# Editing a minibinder against RraB

The target was RraB from Sphingomonas, a protein inhibitor of ribonuclease E.

Target sequence: MPNQPNTPIDEARFEAEWEQDQELLAQLAANGDVATIARTVDVSFIGREQALEVLAEAAEDLGFEFGQFVPDEDAEEEGQWRLDLDIVQTIEPEAVKALTRKCLEIEATYSGVEYDGWGCMATTGAND

The starting minibinder had 63 residues: SIPILEFDFIGKTPEEMEEEFRKRIKEFKKKNPGKKPIIIINLSENLYYQSSGLRESFFKYLQ

The two are predicted to dock like this:
Amino acid sequence: MPNQPNTPIDEARFEAEWEQDQELLAQLAANGDVATIARTVDVSFIGREQALEVLAEAAEDLGFEFGQFVPDEDAEEEGQWRLDLDIVQTIEPEAVKALTRKCLEIEATYSGVEYDGWGCMATTGAND
Amino acid sequence: SIPILEFDFIGKTPEEMEEEFRKRIKEFKKKNPGKKPIIIINLSENLYYQSSGLRESFFKYLQ
């Protein structure tokens, strides 16, 4: 297996993402989301097609399922693509923090790949 | 504070959703270069939340 070096993530970037994560979690909670219920969480990466193809091929080994892989038609940058990957997990604060760190580690590891946030459907537990 | 964009797509066709989404995202980027909003999308019977950057990804959650 290739050596996964201990490439440090940019901790300032992590803190900025975590701040946005906390606001997203607050909005979900205000809607009545039950953070302890597992749901599909999608994470998004942007980059050139060839760079994202490398990540897409590794996605299952990284713990994700394929979501979608499309051109980013609204990007200012020509040739930008978007790869969405899915994972089933809770959105408890520590789970989200770990997910964000993992995604930033992917960004640091895969040349030409940039992490671009996550999303999910609100999950209230009332017969979703 | 972190900007929030909310969309009400109840009763909208996919074409109407796409048109409004792209229009408002384009306006947001023009007025707020480099900023990433929280996006909240009201679909049919549930709400989709994302932290930014996603385009039409919410369509995969439609019934």
């Amino acid at each position: 297996m290739p050596n996964q070096p201990n490439t440090p993530i940019d901790e300032a970037r992590f803190e900025a993402e975590w701040e946005q994560d906390q606001e997203l979690l607050a909005q979900l909670a205000a809607n009545g989301d039950v953070a302890t219920i597992a749901r599909t969480v999608d994470v998004s990466f942007i980059g050139r097609e060839q760079a994202l193809e490398v990540l897409a091929e590794a996605a299952e080994d990284l713990g994700f399922e394929f979501g979608q892989f499309v051109p980013d038609e609204d990007a200012e940058e020509e040739g930008q693509w978007r790869l969405d990957l899915d994972i089933v997990q809770t959105i408890e604060p520590e789970a989200v923090k770990a997910l964000t760190r993992k995604c930033l580690e992917i960004e640091a590891t895969y040349s030409g790949v940039e992490y671009d946030g996550w999303g999910c459907m609100a999950t209230t537990g009332a017969n979703d | 504070s972190i900007p929030i964009l909310e969309f009400d797509f109840i009763g909208k066709t996919p074409e109407e959703m796409e048109e409004e989404f792209r229009k408002r995202i384009k306006e947001f980027k023009k007025k707020n270069p480099g900023k990433k909003p929280i996006i909240i999308i009201n679909l049919s019977e549930n709400l989709y939340y994302q932290s930014s950057g996603l385009r039409e990804s919410f369509f995969k959650y439609l019934q």

The site on the target comprised a helical face (Gln20, Glu23, Leu24, Gln27, Leu28), an exposed strand edge (Trp118 to Ala122) and an acidic sheet and loop (Asp42, Glu73, Asp74, Asp84, Asp86). The binder's third strand paired with that edge. All structures and binding outcomes here were predicted, and none was tested by experiment.

1. The first design combined p.Ile4Gln, p.Asn46Ile, p.Ser51Tyr and p.Tyr61Gln. The old residues touched the target at Gln27, at Met121 and Ala122, at Trp118, and at Asp42 and Met121, respectively. Introducing these edits lowered predicted affinity, and the starting design remained the parent sequence. No reliable pose emerged to show which edit was responsible.

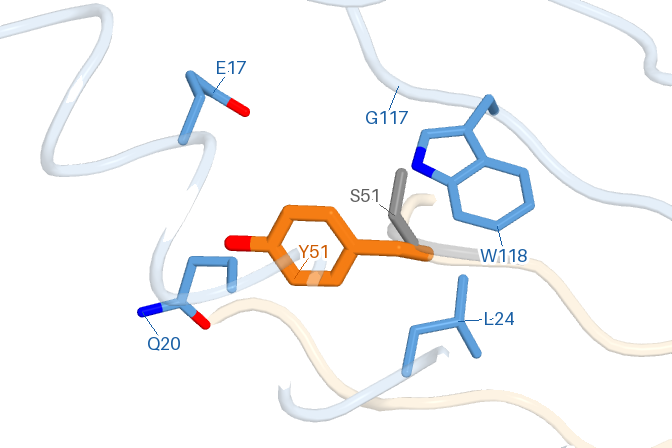
The p.Ser51Tyr edit near target Gln20 and Trp118, with the old side chain gray, the new one orange and target residues blue. In every panel, a dashed line is a polar contact in that particular model; only those that persist from model to model count as bonds in the text.

2. This design carried p.Tyr48Thr, p.Ser51Phe and p.Arg55Tyr. Binder Tyr48 had hydrogen-bonded to target Asp42, Ser51 had paired with target Trp118, and Arg55 had formed a salt bridge with target Asp74. Here the edits raised predicted binding and were kept. The binder's strand apparently slid by one residue: Thr48 now paired with target Ala122, and Tyr49 inherited the bond to target Asp42. Phe51 covered target Ser44 and Gly117 to Gly119, while Tyr55 met target Arg82. Glycines leave room for a ring, which may have favored this arrangement.

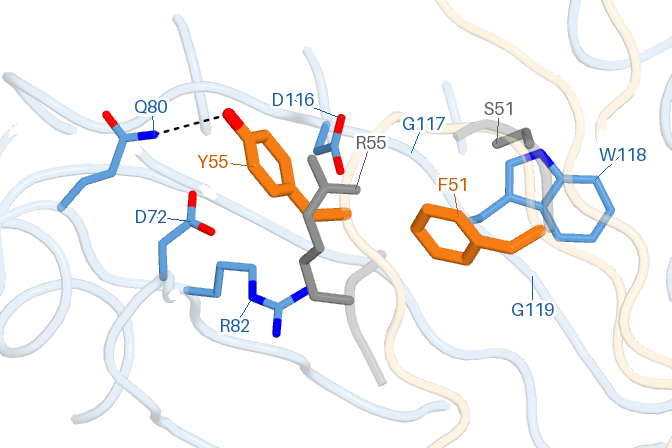
The p.Arg55Tyr and p.Ser51Phe edits near target Arg82 and Trp118, with the old binder laid onto the new pose.

3. Next came p.Glu56Arg and p.Lys60Met. Glu56 had grazed target Arg82, and Lys60 had bridged target Asp42 and Asp86. The pair was predicted to help binding and entered the parent sequence. Met60 found no stable partner, but Arg56 formed a salt bridge with target Asp42 and hydrogen bonds with target Ser44 and Gly117. Replacing an acid with a base probably suited this acidic surface.

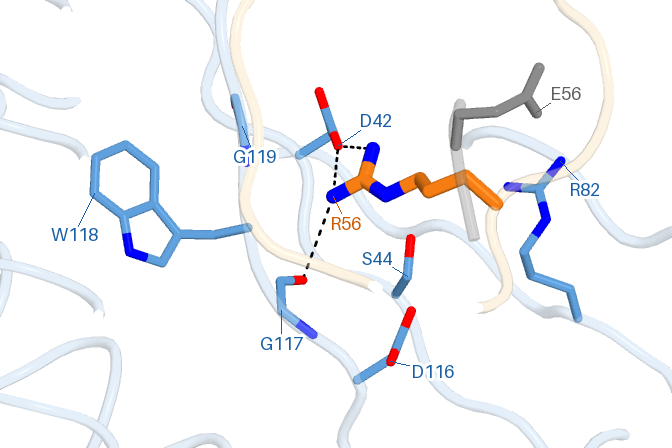
The p.Glu56Arg edit near target Asp42, Ser44 and Gly117.

4. The edit p.Arg22Asp replaced a first-helix residue that formed salt bridges with target Glu73 and Asp74. Introducing it left predicted affinity about the same, and it was not kept. Asp22 made no lasting contact, suggesting that these bridges contributed little, as is common for exposed ion pairs.

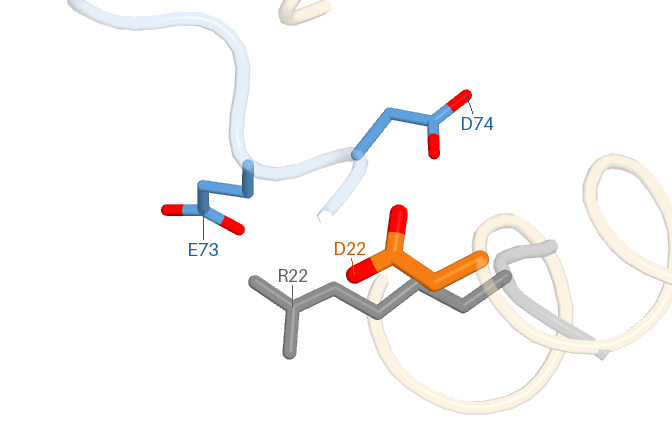
The p.Arg22Asp edit beside target Glu73 and Asp74.

5. This design paired p.Arg22Glu with p.Asn46Asp. Arg22 bridged the target's acidic loop, whereas loop residue Asn46 had no regular partner. Here the edits sharply lowered predicted binding and were dropped. The pose changed, and neither new residue held the target. Since aspartate had been tolerated at position 22, the likelier cause was Asp46 or the combined negative charge.

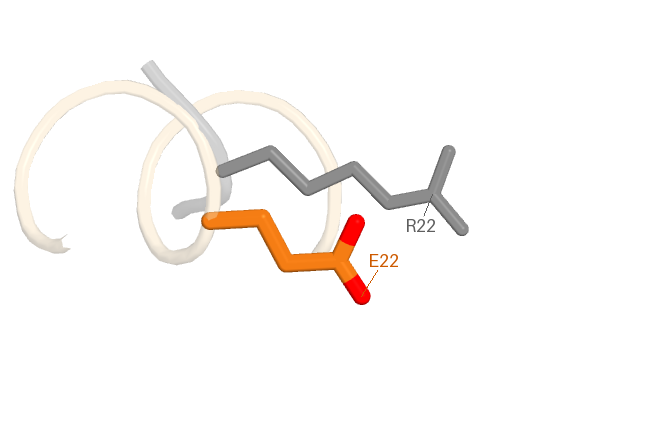
The p.Arg22Glu edit, with the old binder laid onto the new pose and no target residue close enough to draw.

6. The strand edits p.Ile4Leu and p.Leu43Asn altered residues that rested on target Gln27 and brushed target Met121, respectively. In the model they hurt binding badly and were discarded. Leu4 still reached target Gln27, while Asn43 lost touch. These small contact changes did not explain so large a loss.

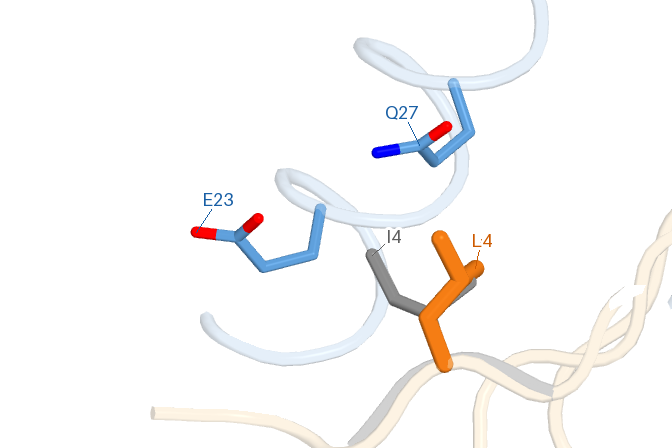
The p.Ile4Leu edit near target Glu23 and Gln27.

7. In the second strand, p.Ile40Thr changed a residue lying against target Gln27. Introducing it kept predicted affinity roughly level, and the parent sequence stood. Thr40 only skimmed target Asn31, but binder Ile38 picked up target Gln27, perhaps compensating.

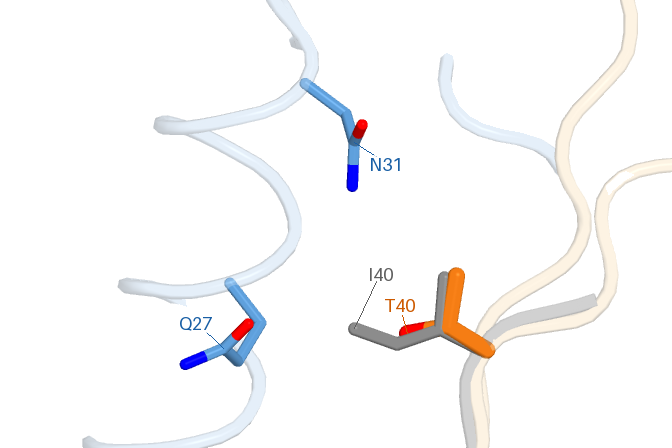
The p.Ile40Thr edit near target Gln27 and Asn31.

8. This design combined p.Arg22Gln, p.Ile40Val, p.Leu47Tyr and p.Arg56Lys. The old residues met the target's acidic loop, Gln27, Met121 and Asp42 region, respectively. Here the edits lowered predicted binding and were set aside. Tyr47 retained target Met121, but Gln22 lacked the salt bridges, Val40 made only glancing contact, and Lys56 kept target Asp42 and Ser44 while losing Gly117. Several small losses may have added up.

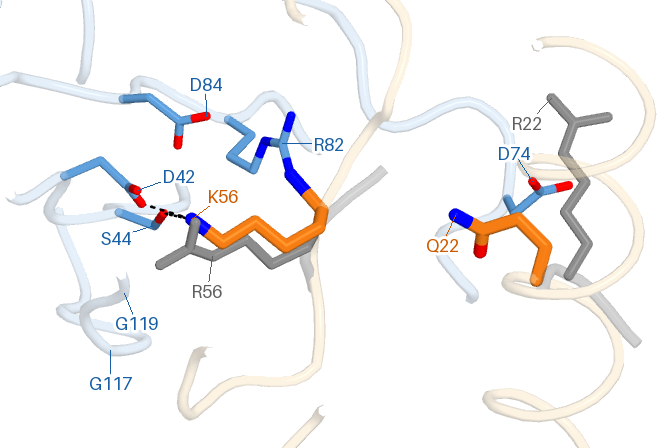
The p.Arg56Lys and p.Arg22Gln edits with target Asp42, Ser44 and Asp74.

9. Next were p.Ile38Thr, p.Gln50Ile and p.Arg56Glu. Ile38 and Gln50 lay against the target helix, and Arg56 bridged target Asp42. The set appeared binding-neutral in the model and was not adopted. Glu56 lost the bridge and sat near the like charge of target Asp74. Thr38 touched target Leu24 and Gln27, and Ile50 covered both, plus Leu28 and Asn31. Better nonpolar packing may have offset poorer charge pairing.

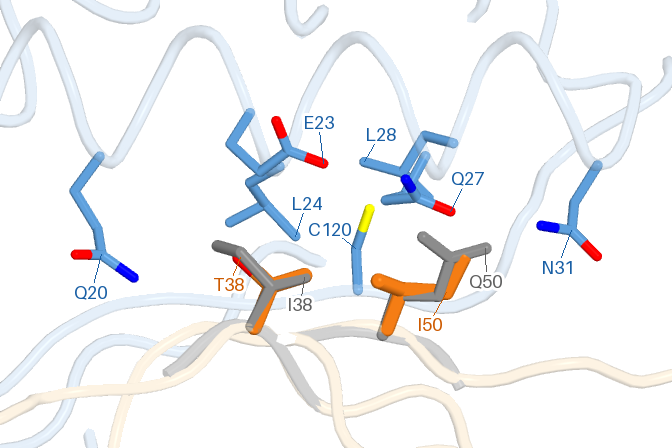
The p.Gln50Ile and p.Ile38Thr edits near target Leu24, Gln27 and Leu28.

10. The loop edits p.Ile2Arg and p.Tyr55His came together. Ile2 had leaned on target Glu19, Gln20 and Glu23, and Tyr55 on target Ile46 and Asp116. Introducing the pair greatly lowered predicted affinity, so it was dropped. Arg2 gained a salt bridge to target Glu23 and His55 met target Arg82, but binder Ile4 left target Gln27. The new bridge apparently could not replace the lost packing.

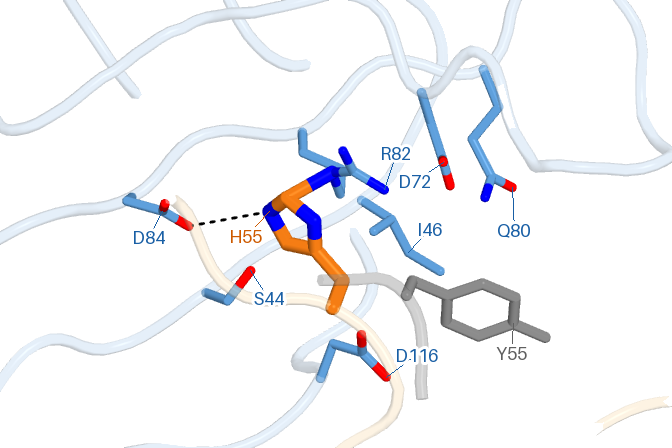
The p.Tyr55His edit near target Ile46, Arg82 and Asp116.

11. This design carried p.Asn46Asp, p.Gln50Leu and p.Ser57Gly. Asn46 had no fixed partner, Gln50 engaged the target's helix and Cys120, and Ser57 hydrogen-bonded to target Arg82. Here predicted binding fell steeply, and the parent sequence stood. In an altered pose, Asp46 and Leu50 made no stable contact, while the Gly57 backbone bonded to target Asp42. Added negative charge or a helix loosened by glycine could have been responsible.

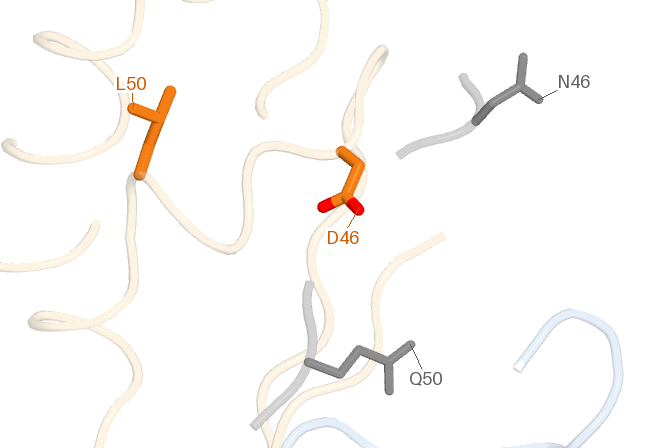
The p.Gln50Leu and p.Asn46Asp edits, with the old binder laid onto the new pose and no target residue within drawing range.

12. The edits p.Ile2Gln and p.Gln50Asn both faced the target helix, the first at Glu19, Gln20 and Glu23, the second at Gln27, Leu28 and Asn31. They were predicted to hurt binding severely and were discarded. Gln2 kept target Gln20 and Glu23, and the shorter Asn50 kept target Leu28 and Cys120 but lost Gln27 and Asn31. Thinner coverage of the helix was a plausible cause.

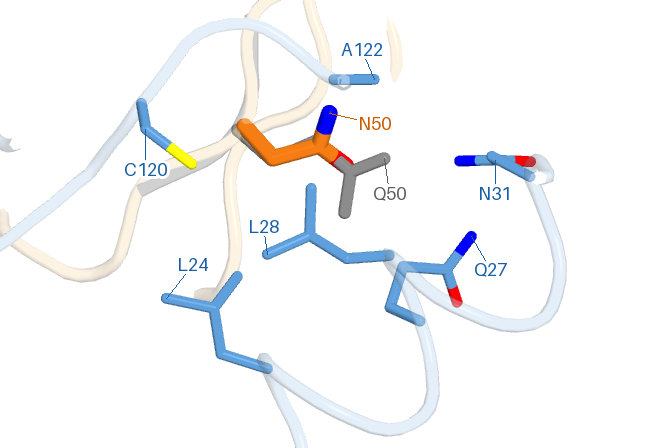
The p.Gln50Asn edit near target Gln27, Leu28 and Cys120.

13. This design joined p.Ser52Ile and p.Gly53Tyr. Ser52 had hydrogen-bonded to target Gln20 and paired with target Trp118, while Gly53 grazed target Asp116. Introducing them greatly lowered predicted affinity, and neither was kept. The complex could not be modelled reliably; bulky side chains may not have fitted where the strand turned into a loop.

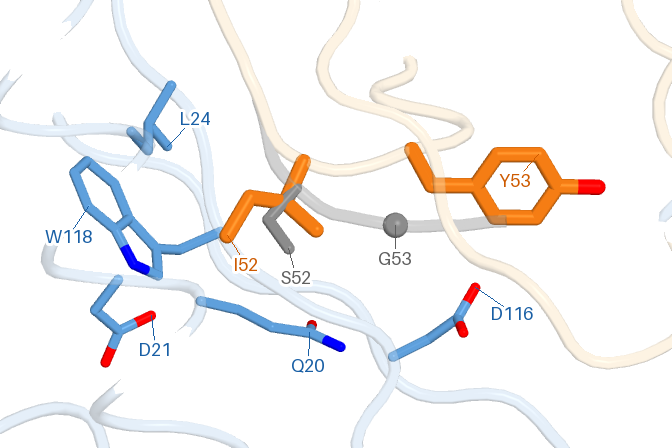
The p.Ser52Ile and p.Gly53Tyr edits near target Gln20, Asp116 and Trp118.

14. The edit p.Gln50Leu was made alone. Gln50 had lain against target Gln27 and Leu28 and hydrogen-bonded to target Asn31. Here the edit raised predicted binding and joined the parent sequence. Leu50 gave up that bond but kept the packing and the backbone pairing with target Cys120. A nonpolar side chain probably suited target Leu28 better, implying that the loss in design 11 depended on its other edits.

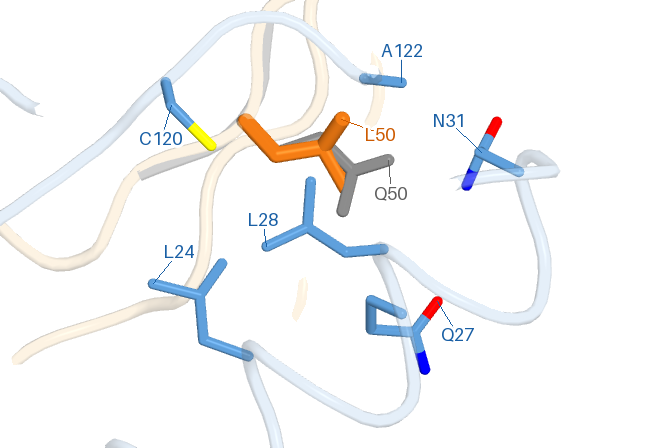
The p.Gln50Leu edit near target Leu24, Gln27 and Leu28.

15. This design combined p.Leu47Lys, p.Thr48Val, p.Tyr55Phe and p.Met60Lys. The old residues met the target at Met121, at Ala122, at Asp72 and Arg82, and faintly at Gln68, respectively. The set was predicted to help binding and was kept. Lys47 and Val48 preserved their contacts, Phe55 settled against target Ser44, Arg82, Gly117 and Trp118, and Lys60 regained salt bridges to target Asp42 and Asp86. Ring burial and positive charge may both have contributed, though no edit was isolated.

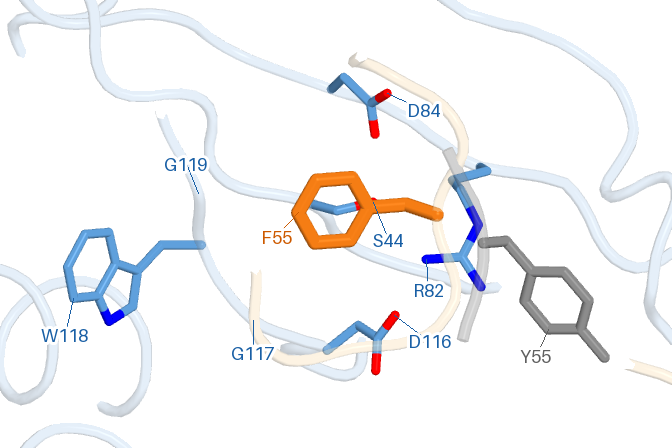
The p.Tyr55Phe edit near target Ser44, Arg82 and Trp118.

16. The edits p.Pro37Ile and p.Lys60Arg replaced a loop proline brushing target Gln20 and the lysine bridging target Asp42 and Asp86. Introducing them lowered predicted affinity, and they were dropped. Arg60 kept both bridges, but Ile37 made no lasting contact, and binder Lys36 and Ser52 lost hydrogen bonds to target Gln20. The rigid proline may have held that region in place.

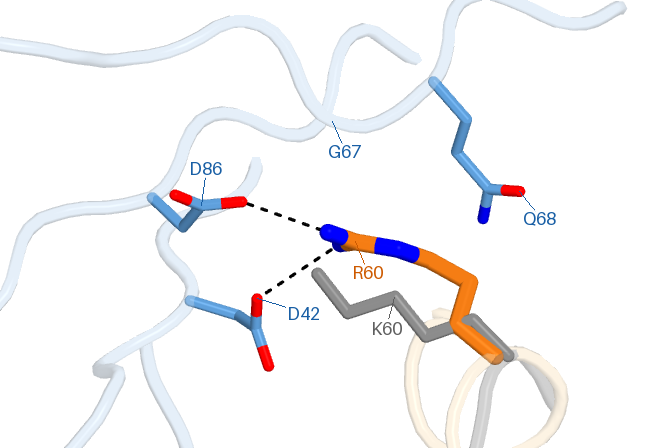
The p.Lys60Arg edit near target Asp42, Gly67 and Asp86.

Design 15 was the best overall, with a confidently modelled interface and far better predicted binding than the start. It accumulated the edits of designs 2, 3, 14 and 15, with position 60 returning to lysine.

Final sequence: SIPILEFDFIGKTPEEMEEEFRKRIKEFKKKNPGKKPIIIINLSENKVYLFSGLFRSFFKYLQ

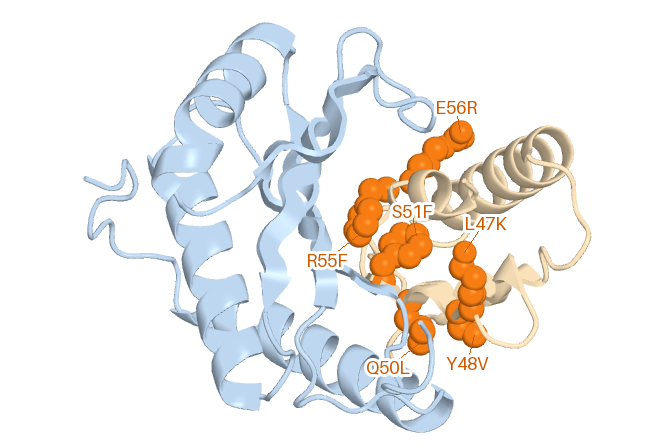
The final complex, with the target pale blue, the binder pale orange and side chains that differ from the start as orange spheres.

Overall, the predictions favored a binder strand whose residues 48, 50 and 52 paired with the backbone of target Ala122, Cys120 and Trp118. Toward the target helix, they favored leucine at 50, supported by isoleucines at 2, 4 and 38. Over the target sheet, they favored aromatic side chains at 49, 55 and 61, with phenylalanine at 51 accompanying the strand shift. Binder Lys36, Arg56 and Lys60 supplied positive partners for the target's acids, while positions 22 and 40 each tolerated a substitution. The changes to avoid, all inferred from combined edits, were an acid at 46, bulk at 52 and 53, polar residues at 2 and 43, asparagine at 50, histidine at 55 and loss of binder Pro37.